Q: The target is the RNA-binding domain of transcription termination factor Rho from Mycobacterium tuberculosis, and the binder is an antibody Fv.

Target sequence: VQPVAGILDVLDNYAFVRTSGYLPGPHDVYVSMNMVRKNGMRRGDAVTGAVRVPKEGEQPNQRQKFNPLVRLDSINGGS

Starting design: VH: EVQLVQSGAEVKKPGASVKVSCKASGYTFTNYAMHWVRQAPGQGLEWIGYINLSDGDITYRRKFQGRVTMTADTSTSTVYMELSSLRSEDTAVYYCARSLDQYFPGGGFGYWGQGTLVTVSS VL: DVQVTQSPSSLSASVGDRVTITCRSSQSLTPRRGVKFLSWYLHKPGKAPQLLIYEASSLESGVPDRFSGSGSGTDFTLTISSLQPEDFATYYCQQAKNQTITFGQGTKVEIK

Backbone model:
């Protein structure tokens, strides 16, 4: 896993950690709505955590554009 | 090449349970949600629920809450759907279906199993 | 739950006809940001459903370009520009808002 930090952008069905400020970018990190609900996360929160990066040899789906957040470390500086 | 291979047809009596398997290959099993959809004779498609292997979320349609259990075995890349307290109206073809994209939902289901006929009769 | 209703429930058409099927949802399927929560499927007896259109208007790989999808908000359309013999089937729209899935009741396209 690798560290990630950014601003939470909550959509209707999923969210992203925006890693290039608040606009969409190629290194944005997918956040499930389950994680958003469990942790009381809101659009605009500053988030840190860990992202899973695909290993060599994994069979890619060509529609897989974003890596998932697998561990949440902080929201707005708090745990 | 994504493949979803389901277990064979089942015949059950009312009140019994059935467990249908769906073995996945050709992709990273733990990155996607697996949905279950059924079609009863003469009816449309009906969503049952999903298990999202990327975050562990499990969601069932309210109609099935309390009667359905979805599980997965990552060592065999297999998802299971168990439906209990079977009734005659549960007679249907049951499909597993994988989401198109990692993020749920909105992507649709691009990959489907071949279907498993479950017949519930007295 | 978000309901989706297809129109018509069935239709008869000839090879070469332009066919239009509509799907209306009880809530908007167009988010402020992100993708639209609507997909279209073709389904024939004895076969698994086949995805045609995802995100309202994106054509699935391997699907002929005579199929197209459009719409936003609560109103969506599947169009077959020139119906082919293999297109006689039942068509379903599918919504995915609020982490739940609902299929329309289906539209059966039959040969005239």
């Amino acid at each position: 896993v690798q560290p990630v930090a950014g601003i939470l952008d909550v959509l209707d069905n999923y969210a992203f950690v925006r890693t290039s400020g608040y606009l969409p970018g190629p290194h944005d990190v997918y956040v499930s709505m389950n994680m958003v609900r469990k942790n009381g996360m809101r659009r605009g929160d500053a988030v840190t955590g860990a992202v899973r990066v695909p290993k060599e040899g994994e069979q890619p789906n060509q529609r897989q554009k974003f890596n998932p957040l697998v561990r949440l470390d902080s929201i707005n500086g708090g745990s | 090449e994504v493949q979803l291979v389901q277990s064979g047809a089942e015949v059950k009596k009312p009140g019994a349970s059935v467990k249908v398997s769906c073995k996945a290959s050709g992709y990273t099993f733990t990155n996607y949600a697996m949905h279950w959809v059924r079609q009863a004779p003469g009816q449309g498609l009906e969503w049952i629920g999903y298990i999202n292997l990327s975050d562990g979320d499990i969601t069932y349609r309210r109609k099935f809450q309390g009667r359905v259990t979805m599980t997965a075995d990552t060592s065999t890349s297999t998802v299971y759907m168990e439906l209990s307290s079977l009734r005659s109206e549960d007679t249907a073809v049951y499909y597993c279906a994988r989401s198109l994209d990692q993020y749920f939902p909105g992507g649709g289901f691009g990959y489907w199993g071949q279907g498993t006929l479950v017949t519930v009769s007295s | 739950d978000v309901q989706v209703t297809q129109s018509p429930s069935s239709l008869s058409a000839s090879v070469g006809d332009r066919v239009t099927i509509t799907c209306r949802s009880s809530q908007s399927l167009t988010p402020r940001r992100g993708v639209k929560f609507l997909s279209w499927y073709l389904h024939k007896p004895g076969k698994a459903p086949q995805l045609l259109i995802y995100e309202a208007s994106s054509l699935e790989s391997g699907v002929p370009d005579r199929f197209s999808g459009s719409g936003s908000g609560t109103d969506f359309t599947l169009t077959i520009s020139s119906l082919q013999p293999e297109d006689f089937a039942t068509y379903y729209c599918q919504q995915a808002k609020n982490q739940t899935i609902t299929f329309g009741q289906g539209t059966k396209v039959e040969i005239k």

How does this design sit on Rho?

A: Every structure and binding outcome here is computed, and none of these antibodies has been made or assayed. HC and LC mark the binder's heavy and light chains, each numbered sequentially.

HC Asp55 hydrogen-bonds to Rho's Ser32, while HC Asp57 and LC Gln99 meet the adjoining helix. HC Tyr103 lies against Rho's Tyr30, and HC Leu100 and LC Glu60 engage its Arg63. The light chain's first and third CDR loops cover the target from Asp9 to Asn13.

Q: What does HC p.Tyr103Trp/p.Tyr111Leu do?

A: It is probably a poorer predicted binder, so the starting design stays. Of these CDR-H3 residues, HC Tyr103 rests on Rho's Tyr30, while HC Tyr111 only grazes the target. The variant cannot be placed reliably, so there are no new contacts to explain the result.

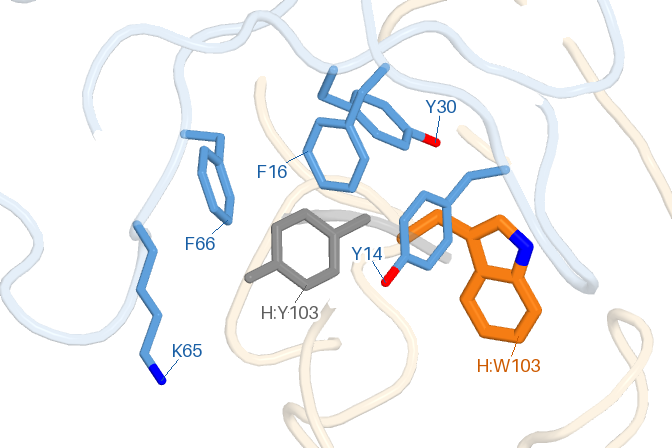
HC p.Tyr103Trp is shown with the old side chain gray, the new one orange, and Rho residues including Tyr14, Tyr30 and Phe66 blue. In every panel, a dashed line is a polar contact in that particular model; some don't hold up in repeat predictions, and the text doesn't count them.

Q: And HC p.Tyr32Phe/p.Ser54Phe with LC p.Pro31Asp/p.Asn98Phe?

A: This is a far better predicted binder, and all four mutations carry forward. HC Phe32 lies against Rho's Gln62, where the tyrosine only brushed Asn61. In CDR-H2, HC Phe54 reaches Rho's Pro68, whereas the serine had no steady partner. LC Asp31 replaces a marginal contact by touching Rho's Leu11 and hydrogen-bonding to Tyr14. LC Phe98 trades a backbone hydrogen bond to Rho's Asn13 for packing against Asp12. Fuller coverage of these target loops may explain the gain, but no single mutation can be credited.

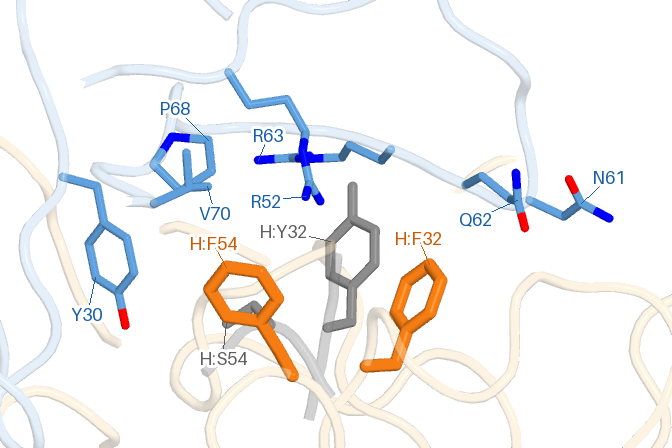
HC p.Tyr32Phe/p.Ser54Phe appears with Rho's Asn61, Gln62, Pro68 and Val70.

Q: What about LC p.Arg33Leu?

A: By the model, it is less likely to bind than the best design so far, and it is dropped. This CDR-L1 arginine lies along Rho's Leu11, Tyr14 and Phe16, hydrogen-bonds to Tyr14 and forms a salt bridge with Asp28. Leucine keeps only Leu11, suggesting that the site suits a long side chain with a charged tip.

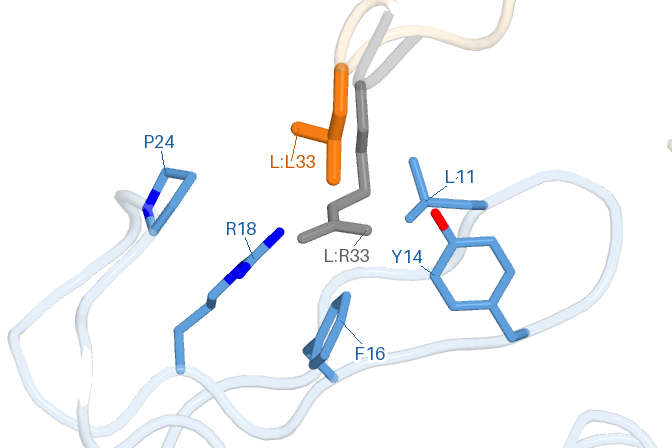
LC p.Arg33Leu is shown near Rho's Leu11, Tyr14 and Phe16, with the old binder laid onto the new pose.

Q: How does HC p.Phe32Tyr/p.Asp101Phe fare?

A: Predicted binding is about the same, and neither mutation is kept. HC Tyr32 replaces packing with hydrogen bonds to Rho's Gln62 and the Arg63 backbone. HC Phe101 gives up a salt bridge to Rho's Arg63 but spreads along Arg63, Gln64 and Lys65. Gains and losses may cancel.

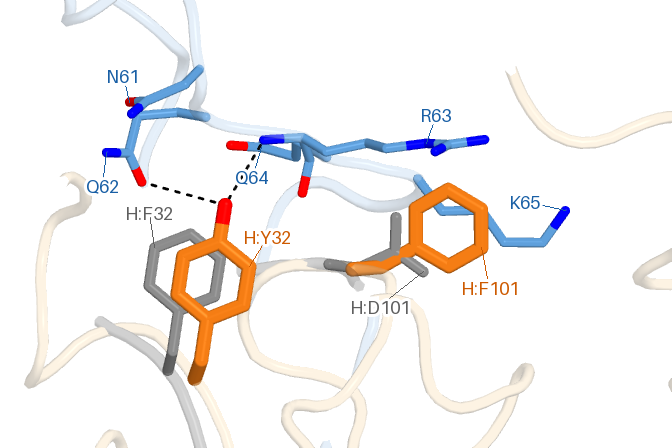
HC p.Phe32Tyr/p.Asp101Phe is drawn beside Rho's Asn61 through Lys65.

Q: What happens with HC p.Asp57Asn?

A: The design becomes a far poorer predicted binder, so the aspartate stays. Either CDR-H2 side chain rests against Asn34 in Rho's helix, but the salt bridge to Arg37 becomes a neutral hydrogen bond. Since the two residues are similar in size, lost charge is the likely cause, though nearby contacts also shift.

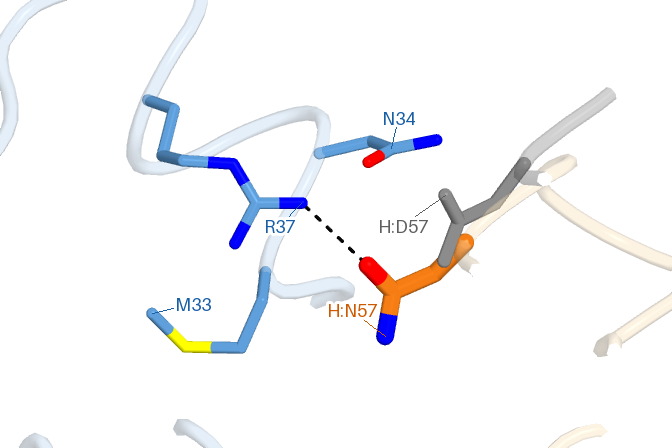
HC p.Asp57Asn appears with Rho's Met33, Asn34 and Arg37.

Q: And HC p.Tyr103Phe?

A: It is about as likely to bind, by the model, and tyrosine is retained. Both rings lie against Rho's Gln64 and Pro68, with phenylalanine also touching Arg52. The hydroxyl seems to add little here.

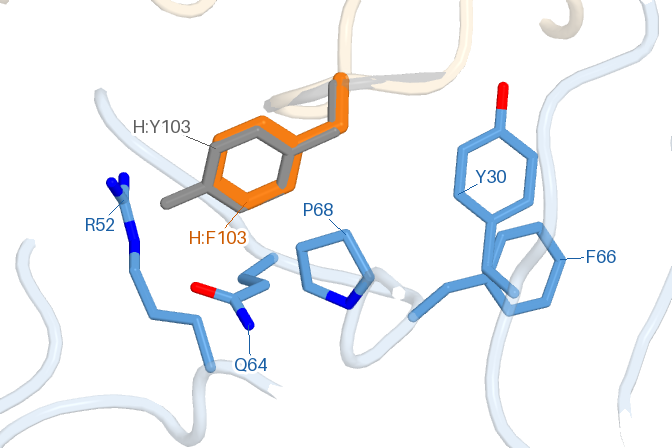
HC p.Tyr103Phe is shown among Rho's Arg52, Gln64 and Pro68.

Q: What does LC p.Gln99His do?

A: Predicted binding hardly changes, and the mutation is not adopted. The CDR-L3 glutamine hydrogen-bonds to Rho's Arg37, while histidine finds no lasting partner. That bond appears more dispensable than the salt bridge from HC Asp57 to the same arginine.

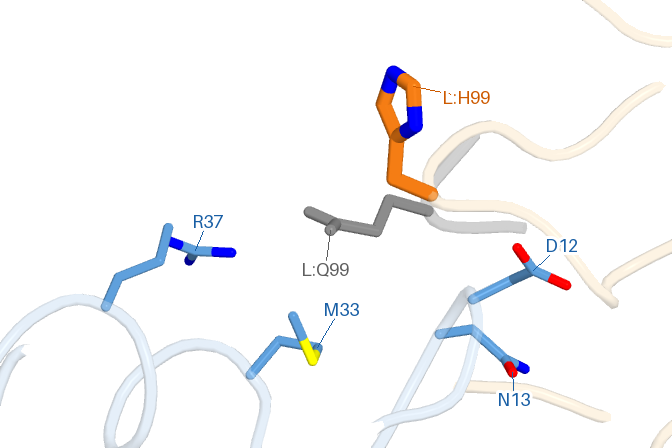
LC p.Gln99His is drawn with Rho's Asn13, Met33 and Arg37.

Q: How about LC p.Arg32Glu?

A: By the model, this variant is far less likely to bind, and it is discarded. The CDR-L1 arginine forms a salt bridge with Rho's Asp9, hydrogen-bonds to the Val10 backbone and touches Leu11, despite lying near Arg43. Glutamate pairs with Rho's Arg18 and touches Pro24, but brings negative charge close to Asp9. That repulsion and the lost contacts plausibly outweigh the new pairing.

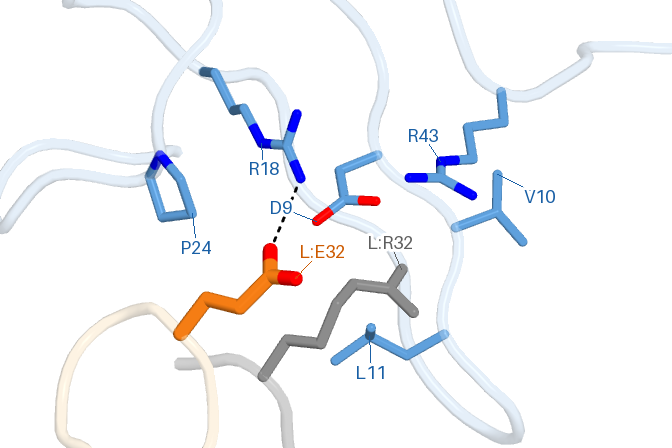
LC p.Arg32Glu appears with Rho's Asp9, Val10, Arg18 and Arg43.

Q: What comes of HC p.Asp57Asn/p.Asp101Lys with LC p.Glu55Tyr/p.Gln99Leu?

A: The result is a far poorer predicted binder, and nothing carries forward. The three acids being replaced form salt bridges with Rho's Arg37, Arg63 and Lys65, and the glutamine hydrogen-bonds to Arg37. No dependable pose emerges, but removing acids and adding lysine opposite basic residues probably spoils the charge match.

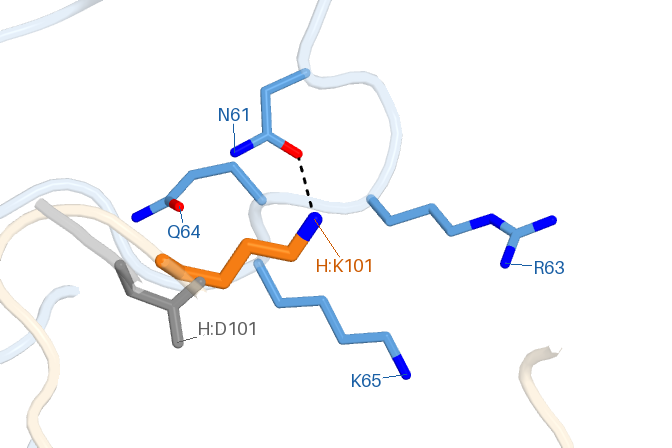
HC p.Asp101Lys is shown beside Rho's Arg63, Gln64 and Lys65.

Q: And HC p.Gly106Phe with LC p.Val35Ile?

A: This variant is more likely to bind, by the model, and becomes the best design so far. HC Phe106 in CDR-H3 reaches Rho's Asn13, where glycine had no stable contact. LC Ile35 in CDR-L1 keeps valine's contact with Rho's Lys65 and extends to Phe66. The added bulk may fill spare room at the interface, though the two contributions cannot be separated.

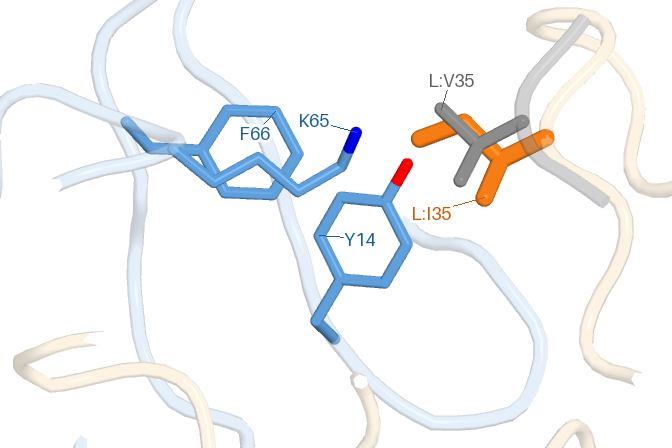
LC p.Val35Ile is drawn with Rho's Tyr14, Lys65 and Phe66.

Q: What about LC p.Asp31Pro/p.Arg32Lys?

A: It is a poorer predicted binder and is set aside. The aspartate's hydrogen bond to Rho's Tyr14 disappears, as does the arginine's hold on Asp9, Val10 and Leu11. Neither replacement engages the target steadily. Lysine keeps the charge but lacks arginine's broad hydrogen-bonding group, and proline may alter the loop; either could be responsible.

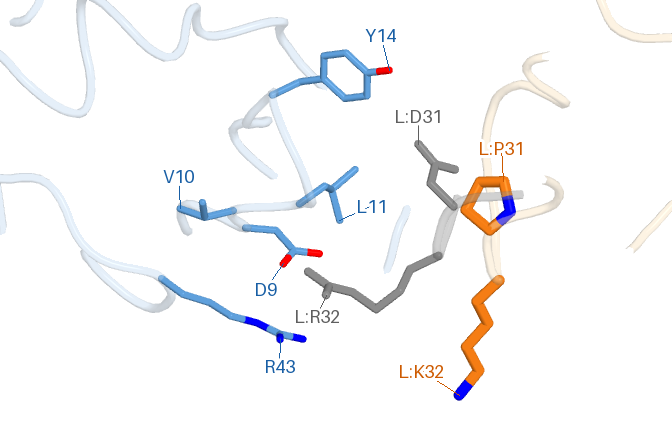
LC p.Asp31Pro/p.Arg32Lys appears with Rho's Asp9, Val10, Leu11 and Tyr14.

Q: How does HC p.Arg98Gln/p.Leu100Glu/p.Tyr111Glu with LC p.Arg32Tyr compare?

A: The model makes it less likely to bind, so it is not kept. HC Gln98 loses the arginine's hydrogen bond to Rho's Asn61 backbone, and HC Glu111 has no steady contact where tyrosine had only faint ones. HC Glu100 stays against Rho's Arg63 and adds a salt bridge. LC Tyr32 touches Rho's Leu11, Phe16 and Pro24, but swaps the Asp9 salt bridge for a hydrogen bond. The gains apparently fail to cover the losses.

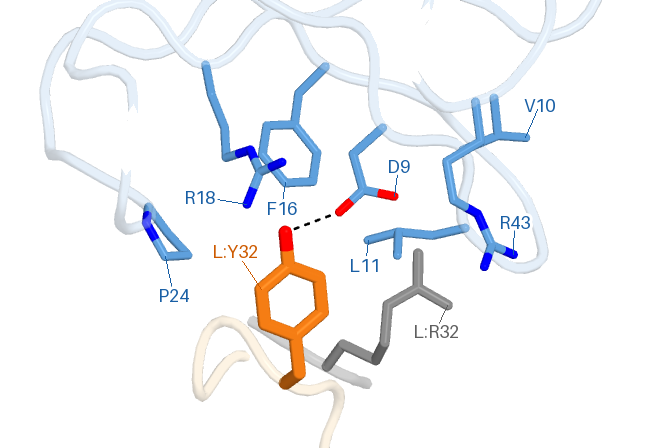
LC p.Arg32Tyr is shown with Rho's Asp9, Leu11, Phe16 and Pro24.

Q: And HC p.Leu100Glu/p.Gln102Phe/p.Phe106Leu with LC p.Phe98Arg?

A: That gives a far poorer predicted binder, which is dropped. HC Glu100 touches Rho's Arg63 as leucine did, this time without a salt bridge. HC Phe102 loses glutamine's hydrogen bond to Rho's Gln62 backbone, and other heavy-chain contacts with Asn61 and Gln62 go too. HC Leu106 still meets Rho's Asn13, while LC Arg98 stays on Asp12 and adds a backbone hydrogen bond to Asn13. A looser fit around Rho's Gln62 may contribute, but the contacts do not clearly explain so large a fall.

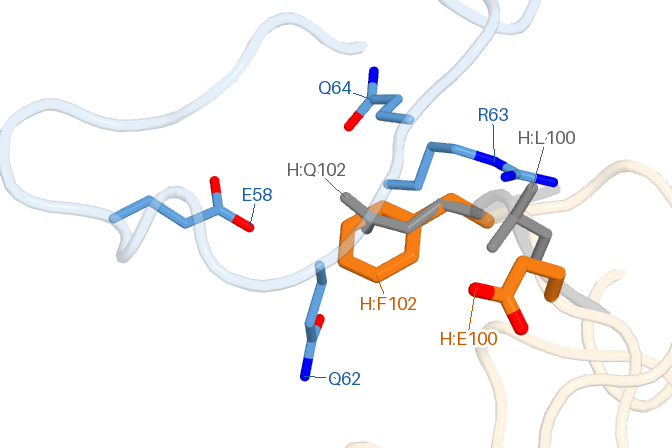
HC p.Leu100Glu/p.Gln102Phe is drawn beside Rho's Gln62, Arg63 and Gln64.

Q: What does HC p.Tyr27His/p.Gln102Leu/p.Tyr103Met/p.Phe106Leu do?

A: It leaves the design far less likely to bind, by the model, and none of it is retained. HC His27 and HC Leu102 both lose their predecessors' contacts with Rho's Gln62, the leucine shifting to Gln64. HC Met103 keeps Rho's Tyr30 and Gln64 and reaches Lys65 through Asn67, but loses Pro68 and a hydrogen bond to Arg52. HC Leu106 stays on Rho's Asn13. Losses at Gln62 are again a plausible cause, as is the removal of aromatic rings.

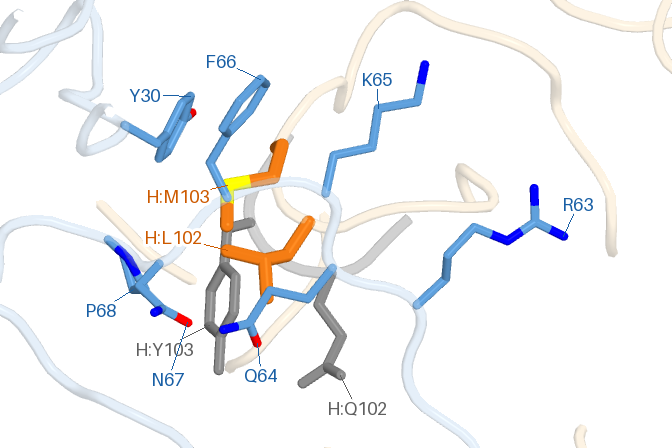
HC p.Gln102Leu/p.Tyr103Met appears with Rho's Tyr30, Gln64 and Pro68, with the old binder laid onto the new pose.

Q: How about HC p.Gly107Met?

A: This is a slightly better predicted binder and becomes the best design so far. The CDR-H3 glycine has no regular partner, while methionine lies against Rho's Lys65, perhaps suiting the lysine's hydrocarbon stem. HC Phe104 and LC Ile35 lose contact with that lysine, which may be why the gain is small.

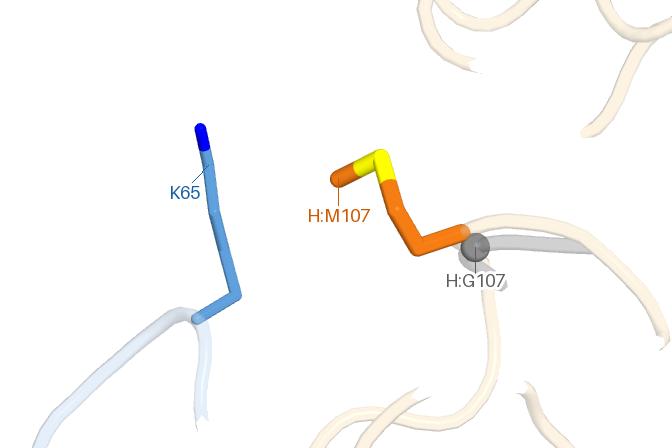
HC p.Gly107Met is shown next to Rho's Lys65.

Q: What happens with HC p.Phe54Ser/p.Tyr103Gly and LC p.Phe98Asn/p.Gln99Gly?

A: Together they make a far poorer predicted binder and are rejected. HC Phe54 covers Rho's Pro68 and Val70, HC Tyr103 its Tyr30, Gln64 and Pro68, and LC Phe98 its Asp12. Their smaller replacements only skim the surface, and LC position 99 is marginal either way. Lost aromatic packing is the likely explanation.

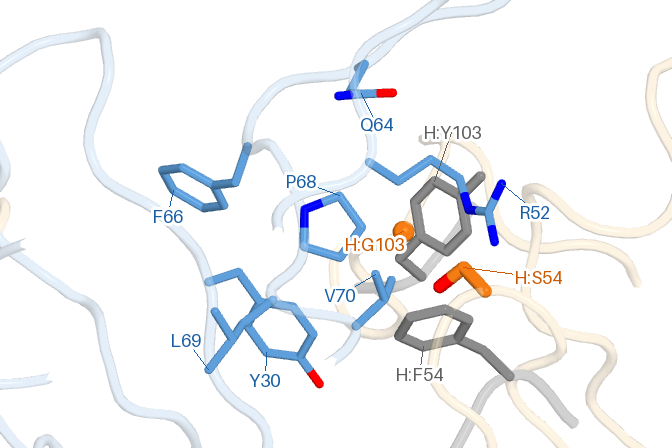
HC p.Phe54Ser/p.Tyr103Gly is drawn with Rho's Tyr30, Gln64, Pro68 and Val70.

Q: And HC p.Phe54Gln/p.Pro105Tyr with LC p.Arg32Tyr/p.Phe37Ile?

A: By the model, it is far less likely to bind, so the best design so far stands. The mutations remove the rings lying on Rho's Pro68, Val70 and Tyr14 and the arginine paired with Asp9. They also put a bulky residue where HC Pro105 just grazes Rho's Tyr30. The new pose is too uncertain to show which change matters.

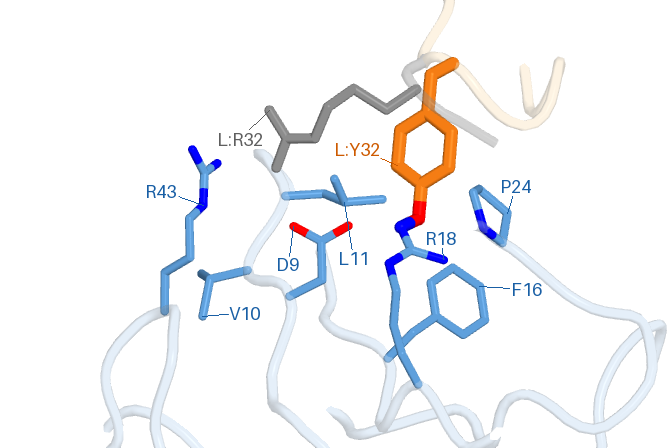
LC p.Arg32Tyr appears among Rho's Asp9, Leu11, Phe16 and Arg18.

Q: Which design comes out best overall?

A: It carries HC p.Tyr32Phe/p.Ser54Phe/p.Gly106Phe/p.Gly107Met and LC p.Pro31Asp/p.Val35Ile/p.Asn98Phe. It is a far better predicted binder than the start, with a confidently modelled interface.

Final design: VH: EVQLVQSGAEVKKPGASVKVSCKASGYTFTNFAMHWVRQAPGQGLEWIGYINLFDGDITYRRKFQGRVTMTADTSTSTVYMELSSLRSEDTAVYYCARSLDQYFPFMGFGYWGQGTLVTVSS VL: DVQVTQSPSSLSASVGDRVTITCRSSQSLTDRRGIKFLSWYLHKPGKAPQLLIYEASSLESGVPDRFSGSGSGTDFTLTISSLQPEDFATYYCQQAKFQTITFGQGTKVEIK

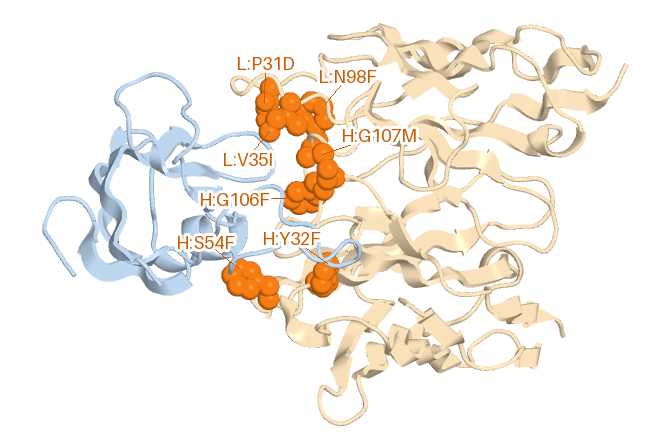
The whole complex shows Rho in pale blue and the binder in pale orange, with side chains that differ from the start as orange spheres.

Q: What does this target want from a binder?

A: The predictions favor charges matched patch by patch. Single mutations give the clearest support to an acid at HC 57 facing Rho's Arg37, and to arginines at LC 32 and LC 33 facing its Asp9 and Asp28.

They also favor bulky side chains against the target's loops: aromatics at HC 54 and HC 103 around Pro68, phenylalanines at LC 98 and HC 106 on Asp12 and Asn13, and isoleucine at LC 35 on Phe66. Hydrogen bonds from LC Asp31 to Rho's Tyr14 and from HC Gln102 to its Gln62 backbone look worth keeping, as do acids near its Arg63 and Lys65. These preferences rest on grouped mutations, whereas the slight benefit of HC Met107 is seen alone. Phenylalanine at HC 103 and histidine at LC 99 are tolerated.

The predictions argue against neutralizing HC Asp57, replacing either of those light-chain arginines, stripping several acids at once, or shrinking the contacting rings to small residues.